# Nanobody substitutions against a VOC domain-containing protein

The target is a VOC domain-containing protein from Actinomycetes.

Target sequence: MTPLNLIVLYVADIDSSRNFYAALGLPFTQEKHGAGPIHYSTELPGGAVLELYPRGGSASSRARLGFTVTDLPAAIAALQEVTPGALLRAPADLAYGHVAVVKDPDGNKIELVAA

Starting nanobody, numbered sequentially like the target: QVQLQESGGGLVQAGGSLRLSCAASGRTFSTYAMGWFRQAPGKEREFVATVSQTGGYTVYADFVKGRFTLSRDNAKNMVYLQMNSLKPEDTAVYYCGATRSLIDLSLPGYYAYWGQGTQVTVSS

Co-folded model of the target and the binder:
């Protein structure tokens, strides 16, 4: 078994991205390693670490992340409070669950699946 | 901010029932998932059950599944834990907790607000 243990997103504004993902209830810690940049880190349920790094002059990371959320209407409301206009696709019943799509501050599509 | 007050604990014979209540005061009760945890002397606080913000998702610890029913009333700012078929092992202080978490409702570290606790004692 080779579990995913680290995800790094290079983002335009680490505070905006931290606020977005923290709205799901993720507890971020600010970190700095040696001469590297200030970034945010959180441990996801299951043990993988999500980190948010400044992209600098490079393009932001392009990713499509999925989260199982314990209350889909509440998750959408919390994310839109922090990032207005985040909802891309309203909740719908699909073969694998009840699903909405939001965008993070860098435009990455984030799939939210009701638990 | 939310303040929480538990009630309904007491002494009960094995096989009996109790209903715990958690009254919430303060703003925005509906933005919190609401859970019950318990703690026996000398042990860590243990997850019992949590209900999500709108009431659409409820999770129970395996050891109480089928015996306990959790519900919430957002209009009255109340959470209820109906405990049936009680066992001596259920003896503990029961705590109501509130979290904004939308990703994991079973971890006590995600809960920012706690009540004072109510004692449940189940005799043989």
């Amino acid at each position: 078994m080779t579990p995913l243990n680290l995800i790094v997103l290079y983002v335009a504004d680490i505070d905006s991205s931290r606020n977005f993902y923290a709205a799901l209830g993720l507890p971020f810690t600010q970190e700095k390693h040696g001469a590297g940049p200030i970034h945010y880190s959180t441990e996801l349920p299951g043990g993988a670490v999500l980190e948010l790094y400044p992209r600098g002059g490079s393009a932001s990371s392009r990713a499509r992340l999925g989260f199982t959320v314990t209350d889909l209407p509440a998750a959408i409301a919390a994310l839109q409070e922090v990032t207005p206009g985040a909802l891309l696709r309203a909740p719908a019943d699909l073969a694998y669950g009840h699903v909405a799509v939001v965008k993070d501050p860098d435009g990455n599509k984030i799939e939210l699946v009701a638990a | 901010q939310v303040q929480l007050q538990e009630s309904g604990g007491g002494l009960v014979q094995a096989g009996g029932s109790l209903r715990l209540s958690c009254a919430a005061s303060g703003r925005t009760f509906s933005t919190y998932a609401m859970g019950w945890f318990r703690q026996a002397p000398g042990k860590e606080r243990e997850f019992v059950a949590t209900v999500s913000q709108t009431g659409g998702y409820t999770v129970y610890a395996d050891f109480v599944k089928g015996r306990f029913t959790l519900s919430r009333d957002n209009a009255k700012n109340m959470v209820y834990l109906q405990m049936n078929s009680l066992k001596p092992e259920d003896t503990a202080v029961y705590y109501c907790g509130a979290t904004r978490s939308l990703i994991d409702l079973s971890l006590p570290g995600y809960y920012a607000y706690w009540g004072q606790g109510t004692q449940v004692t189940v005799s043989s």

All structures and effects described here come from comparing computer predictions, and none has been measured.

## G to T at position 55

This substitution in the nanobody's CDR2 is favored by the calculation. Glycine only grazes target D71, whereas threonine rests against target D71 and P73 and makes a backbone hydrogen bond to D71. Its small side chain probably fills free space beside the proline, although neighboring binder T54 loses its packing against D71. The candidate becomes the template, the best design so far and the basis for further substitutions.

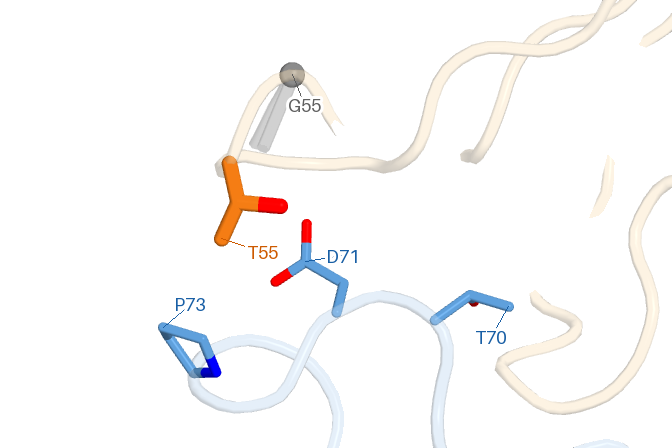
G to T at position 55 near target T70, D71 and P73, with the old side chain gray, the new one orange and target residues blue. Only one of the repeated predictions is pictured each time, with dashes for its possible hydrogen bonds; the discussion ignores those that don't recur across predictions.

## L to V at position 102 and I to L at position 103

Together, these CDR3 substitutions outperform the template in silico. Valine retains the leucine's main-chain hydrogen bonds with target L24 and T70 and its packing on L24, A74 and A75, and it adds contact with V69. At position 103, leucine meets the same target residues as isoleucine did: L24, L26 and P45. A closer hydrophobic fit is plausible, but neither change can be credited alone. Both are carried forward.

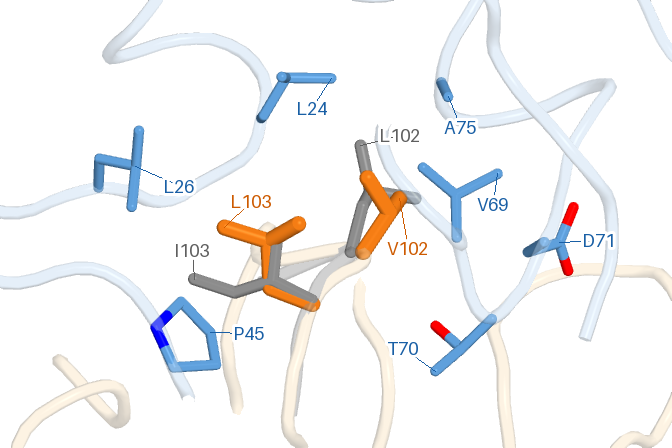
L to V at position 102 and I to L at position 103, with target L24, L26, P45 and V69.

## Y to A at position 57 and L to Y at position 103

The pair is strongly disfavored by the calculation, and no reliable complex emerges. Alanine removes a CDR2 ring that lay against target T70 and A115, while tyrosine brings a larger, partly polar group to the hydrophobic patch at target L24, L26 and P45. Lost packing, crowding or both could be responsible. The template is unchanged.

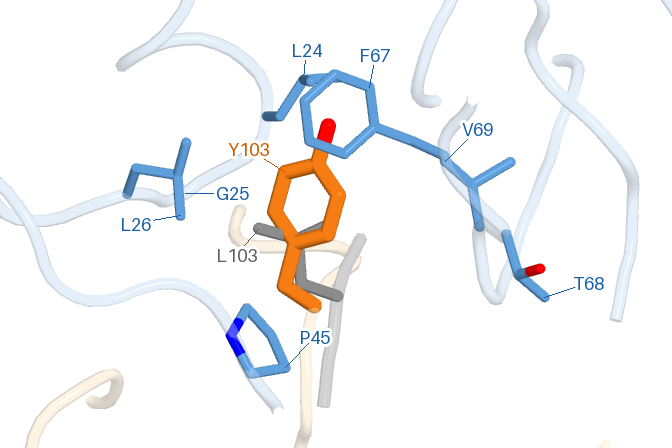
L to Y at position 103, overlaid on the template's pose near target L24, L26, P45 and F67.

## V to I at position 102

Isoleucine is predicted to weaken binding greatly. The main-chain hydrogen bonds with target L24 and T70 survive, but packing on target V69 and A74 disappears. Since leucine also reached A74, size alone is an unlikely explanation. The site may accommodate isoleucine's particular branching poorly. Valine stays.

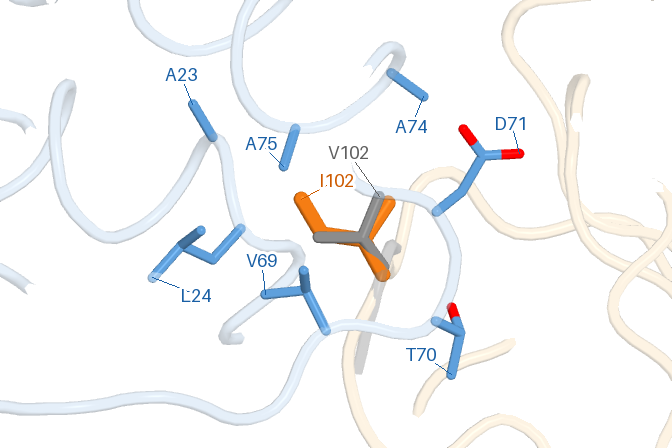
V to I at position 102, with target L24, V69, A74 and A75.

## L to T at position 107

This CDR3 candidate is superior by the score. Neither residue holds a steady contact with the target, yet binder L103 now also packs against target F67. The effect may be indirect, through the way the loop settles. Threonine joins the template.

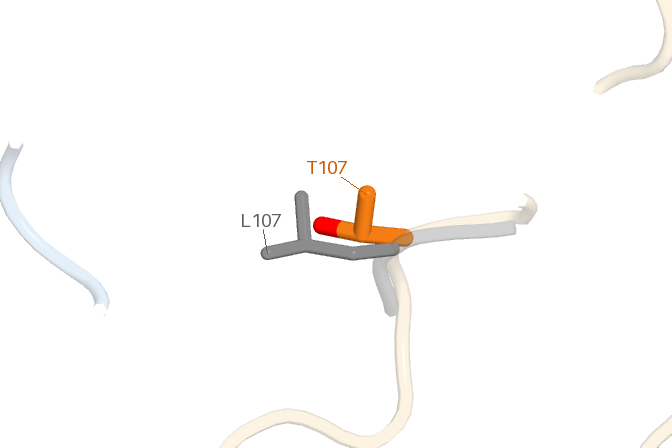
L to T at position 107, with no target residue close enough to be drawn.

## V to I at position 102, with T107 present

On the updated template, isoleucine underperforms by a wide margin in silico. As before, the main-chain hydrogen bonds remain while contacts with target V69 and A74 are lost. The repetition suggests a local problem of shape that the change at binder position 107 does not relieve. Valine is retained.

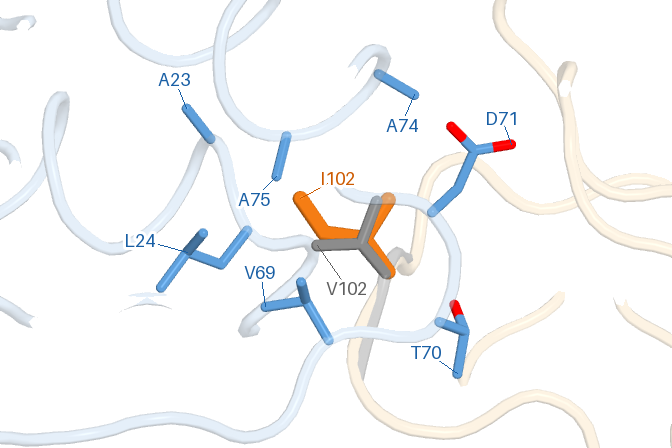
V to I at position 102 in the T107 background, with target L24, V69, A74 and A75.

## Y to E at position 110

The calculation strongly disfavors this CDR3 substitution. Tyrosine packs against target P27, a common pairing of an aromatic face with a proline ring. Glutamate offers no such surface and only brushes target G25. Binder L103 also loses target F67, and a new hydrogen bond from binder T55 to target D71 evidently fails to compensate. The template keeps tyrosine.

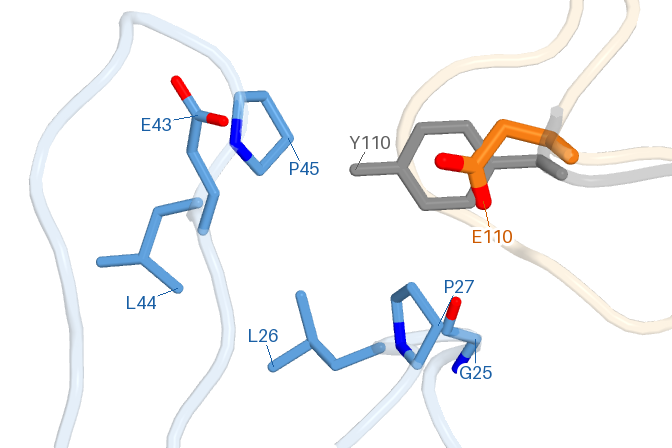
Y to E at position 110, with target G25, P27, E43 and P45.

## S to K at position 52 and T to R at position 55

This CDR2 candidate is far inferior by the score, and its placement on the target is uncertain. In the template, both small residues pack against and hydrogen-bond to target D71. Positive charges might seem good partners for an aspartate, but these long side chains may not fit such close quarters. Their separate effects are unknown, and neither is adopted.

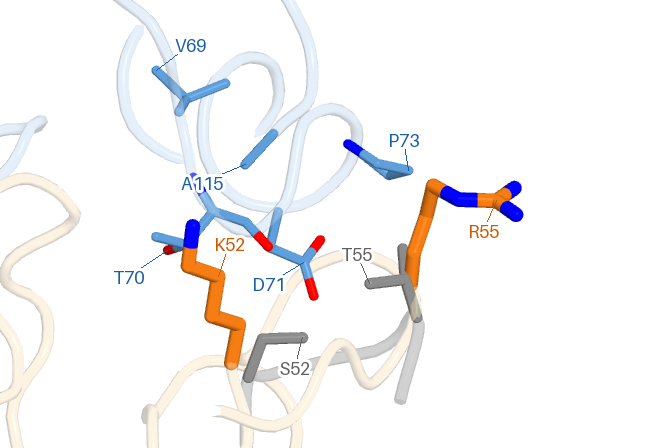
S to K at position 52 and T to R at position 55, overlaid on the template's pose near target D71 and P73.

## S to K at position 101

Lysine at this CDR3 position is predicted to be highly deleterious. Serine lies only lightly against target L24, G25 and T70, whereas lysine packs on G25 and hydrogen-bonds to its backbone. Binder T55 also gains a hydrogen bond to target D71. However, binder L103 exchanges target P45 and F67 for V69, which suggests that the new residue displaces an important hydrophobic anchor. Serine remains.

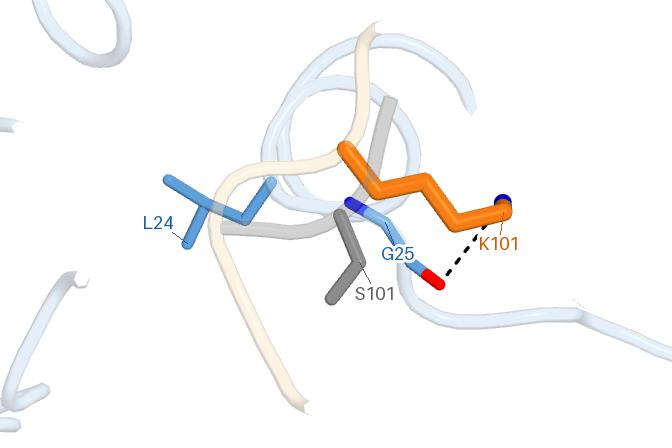
S to K at position 101, with target L24 and G25.

## S to K at position 101 and Y to F at position 110

The combination falls far short of the template in silico. Phenylalanine preserves the packing on target P27, and lysine again touches target G25, now without the hydrogen bond. Binder L103 undergoes the same shift from target P45 and F67 to V69. Lysine alone was already costly, so the result says little about the tyrosine hydroxyl. Both substitutions are discarded.

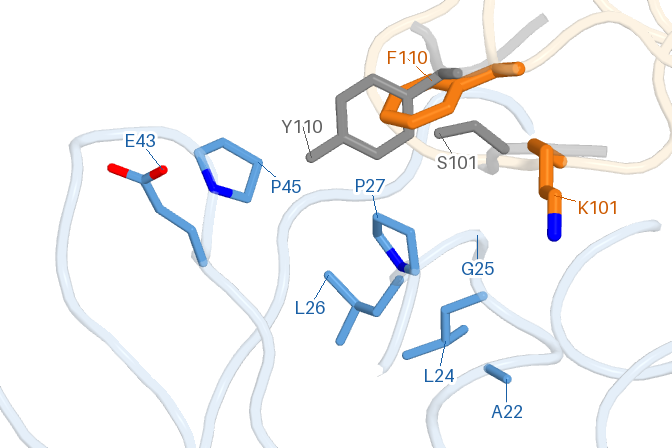
S to K at position 101 and Y to F at position 110, with target G25, P27 and P45.

## T to K at position 54

Predicted binding is much weaker with this CDR2 substitution, and no dependable pose is found. Threonine hydrogen-bonds to target D71 through both its backbone and its side chain. Lysine complements the aspartate's charge but probably cannot reproduce the geometry of a short hydroxyl-bearing side chain. Threonine is kept.

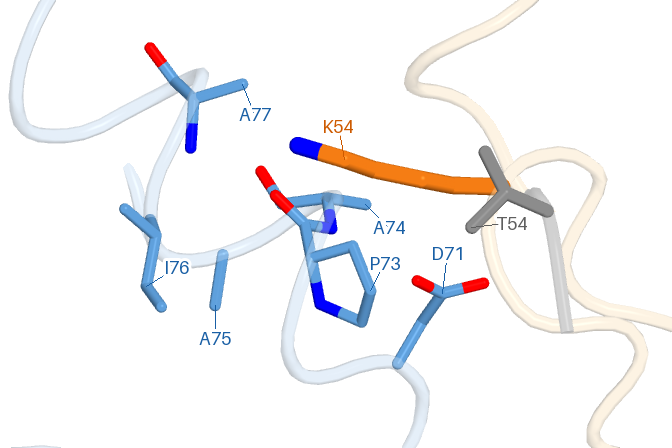
T to K at position 54, overlaid on the template's pose near target D71, P73 and A74.

## S to G at position 101 and L to E at position 105

These CDR3 changes are heavily disfavored by the calculation, leaving the binding mode unresolved. Glycine may loosen the loop just before binder V102, while glutamate puts a charge where leucine packed against target T70. Either could contribute, and the template stands.

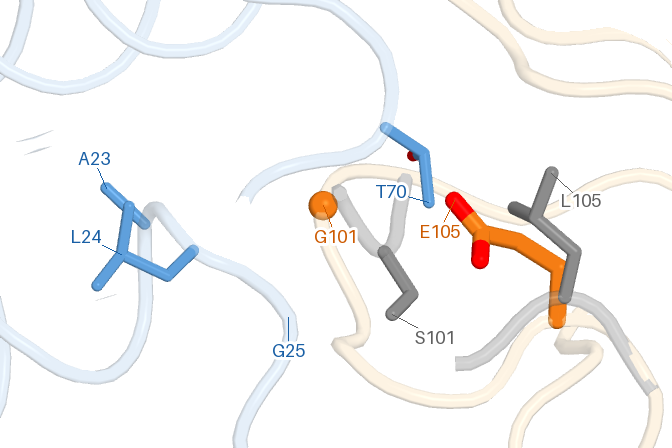
S to G at position 101 and L to E at position 105, overlaid on the template's pose near target L24, G25 and T70.

## T to W at position 54

Tryptophan is markedly inferior by the score and gives no trustworthy complex. Like lysine, it is much larger than threonine and lacks the hydroxyl that bonds to target D71. Similar results from such different side chains suggest that this position needs a compact hydrogen-bond donor. The substitution is not adopted.

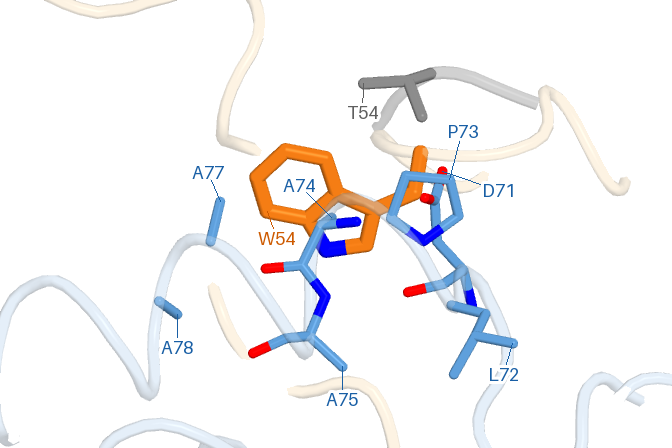
T to W at position 54, overlaid on the template's pose near target D71, P73 and A74.

## P to R at position 108

This CDR3 substitution is predicted to strengthen binding. Neither proline nor arginine touches the target consistently, so the contacts do not explain the gain. Altered loop flexibility or longer-range attraction to the acidic target are possibilities only. Arginine enters the template.

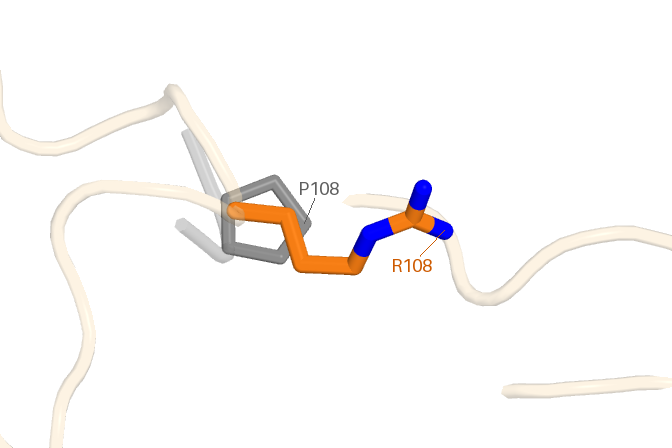
P to R at position 108, with no target residue close enough to be drawn.

## S to N at position 52 and S to T at position 101

The candidate underperforms severely in silico, with no well-defined pose. Both changes add only modest bulk, but asparagine alters the group that hydrogen-bonds to target D71, and threonine adds a branch close to target L24, G25 and T70. Either site may have little room, although the pair cannot show which. Both serines are retained.

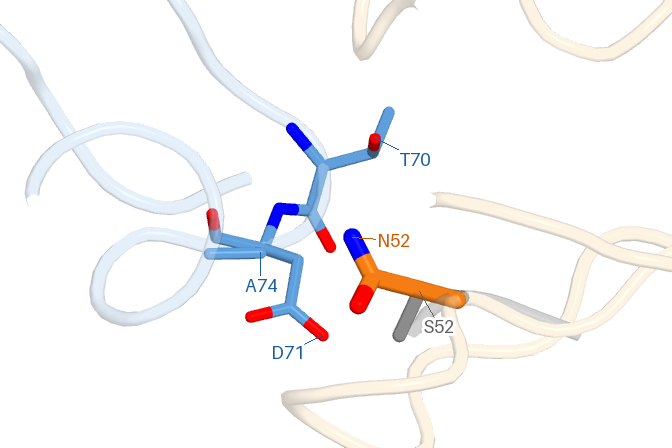
S to N at position 52, overlaid on the template's pose near target T70, D71 and A74.

## S to N at position 101

Asparagine is predicted to be essentially neutral. It packs on target G25 and hydrogen-bonds to its backbone, as lysine did alone, but binder L103 keeps its contacts. A shorter, uncharged side chain apparently reaches G25 without disturbing the anchor. The added bond brings no clear advantage, so the template keeps serine.

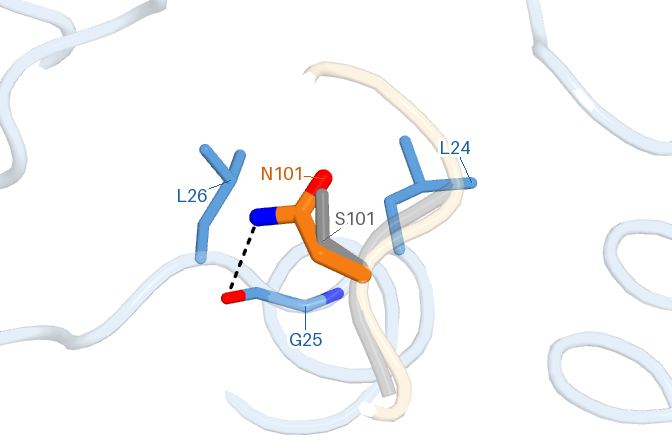
S to N at position 101, with target L24, G25 and L26.

## S to D at position 101

The calculation rates aspartate as strongly deleterious and cannot place the nanobody with confidence. Aspartate is about the size of the tolerated asparagine, which points to charge or hydrogen bonding as the cause. It cannot donate a side-chain hydrogen bond and may be repelled by backbone carbonyls around target G25. Serine stays.

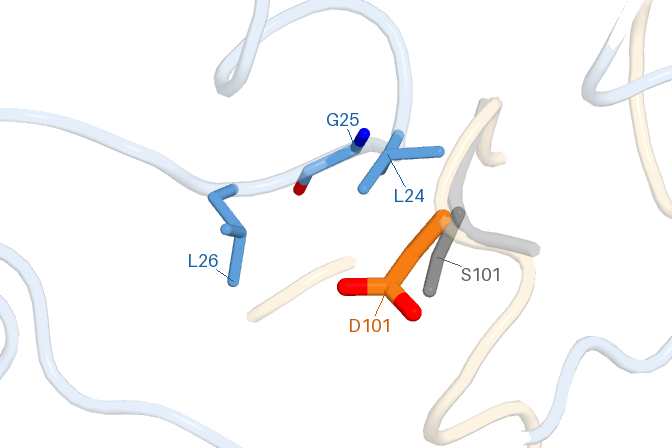
S to D at position 101, overlaid on the template's pose near target L24, G25 and L26.

## The resulting design

The best design is the template established by P to R at position 108, which also carries T55, V102, L103 and T107. It is far superior to the starting nanobody by the score, and its interface is predicted with confidence.

Final sequence: QVQLQESGGGLVQAGGSLRLSCAASGRTFSTYAMGWFRQAPGKEREFVATVSQTTGYTVYADFVKGRFTLSRDNAKNMVYLQMNSLKPEDTAVYYCGATRSVLDLSTRGYYAYWGQGTQVTVSS

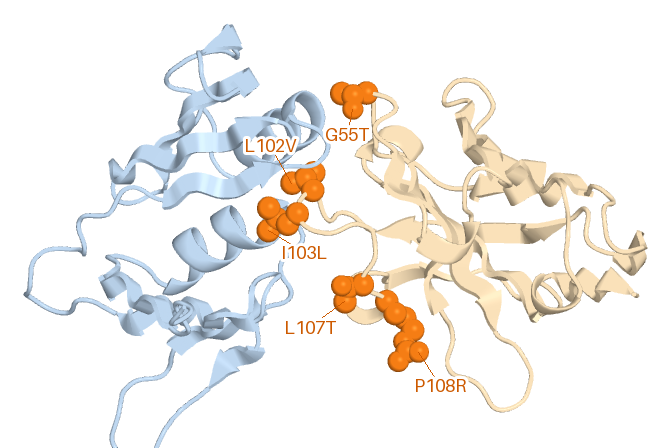
The whole final complex, with the target pale blue, the binder pale orange and side chains that differ from the start as orange spheres.

## What the target wants from a binder

The predictions favor a compact polar cluster around target D71. Binder S52 and T54 supply side-chain hydrogen bonds, and the backbone at positions 53 to 55 adds others. Binder T55 also covers target P73, while Y57 lies against target T70 and A115.

In CDR3, they favor precisely shaped aliphatic residues. Binder V102 fits among target L24, V69, A74 and A75 while its main chain bonds with L24 and T70. Binder L103 covers target L24, L26, P45 and F67, and L105 rests on target T70. An aromatic ring suits position 110, where the final tyrosine packs on target P27 and P45 and hydrogen-bonds to the backbone of E43. Position 101 accepts the small, neutral hydrogen-bond donors serine and asparagine. Binder T107 and R108 are predicted to help without steady target contact.

The calculations argue against large residues at binder position 54, isoleucine at 102, glutamate at 110 and either charge at 101. In these models, an extra hydrogen bond or an opposite charge is of little use when it comes at the expense of fit.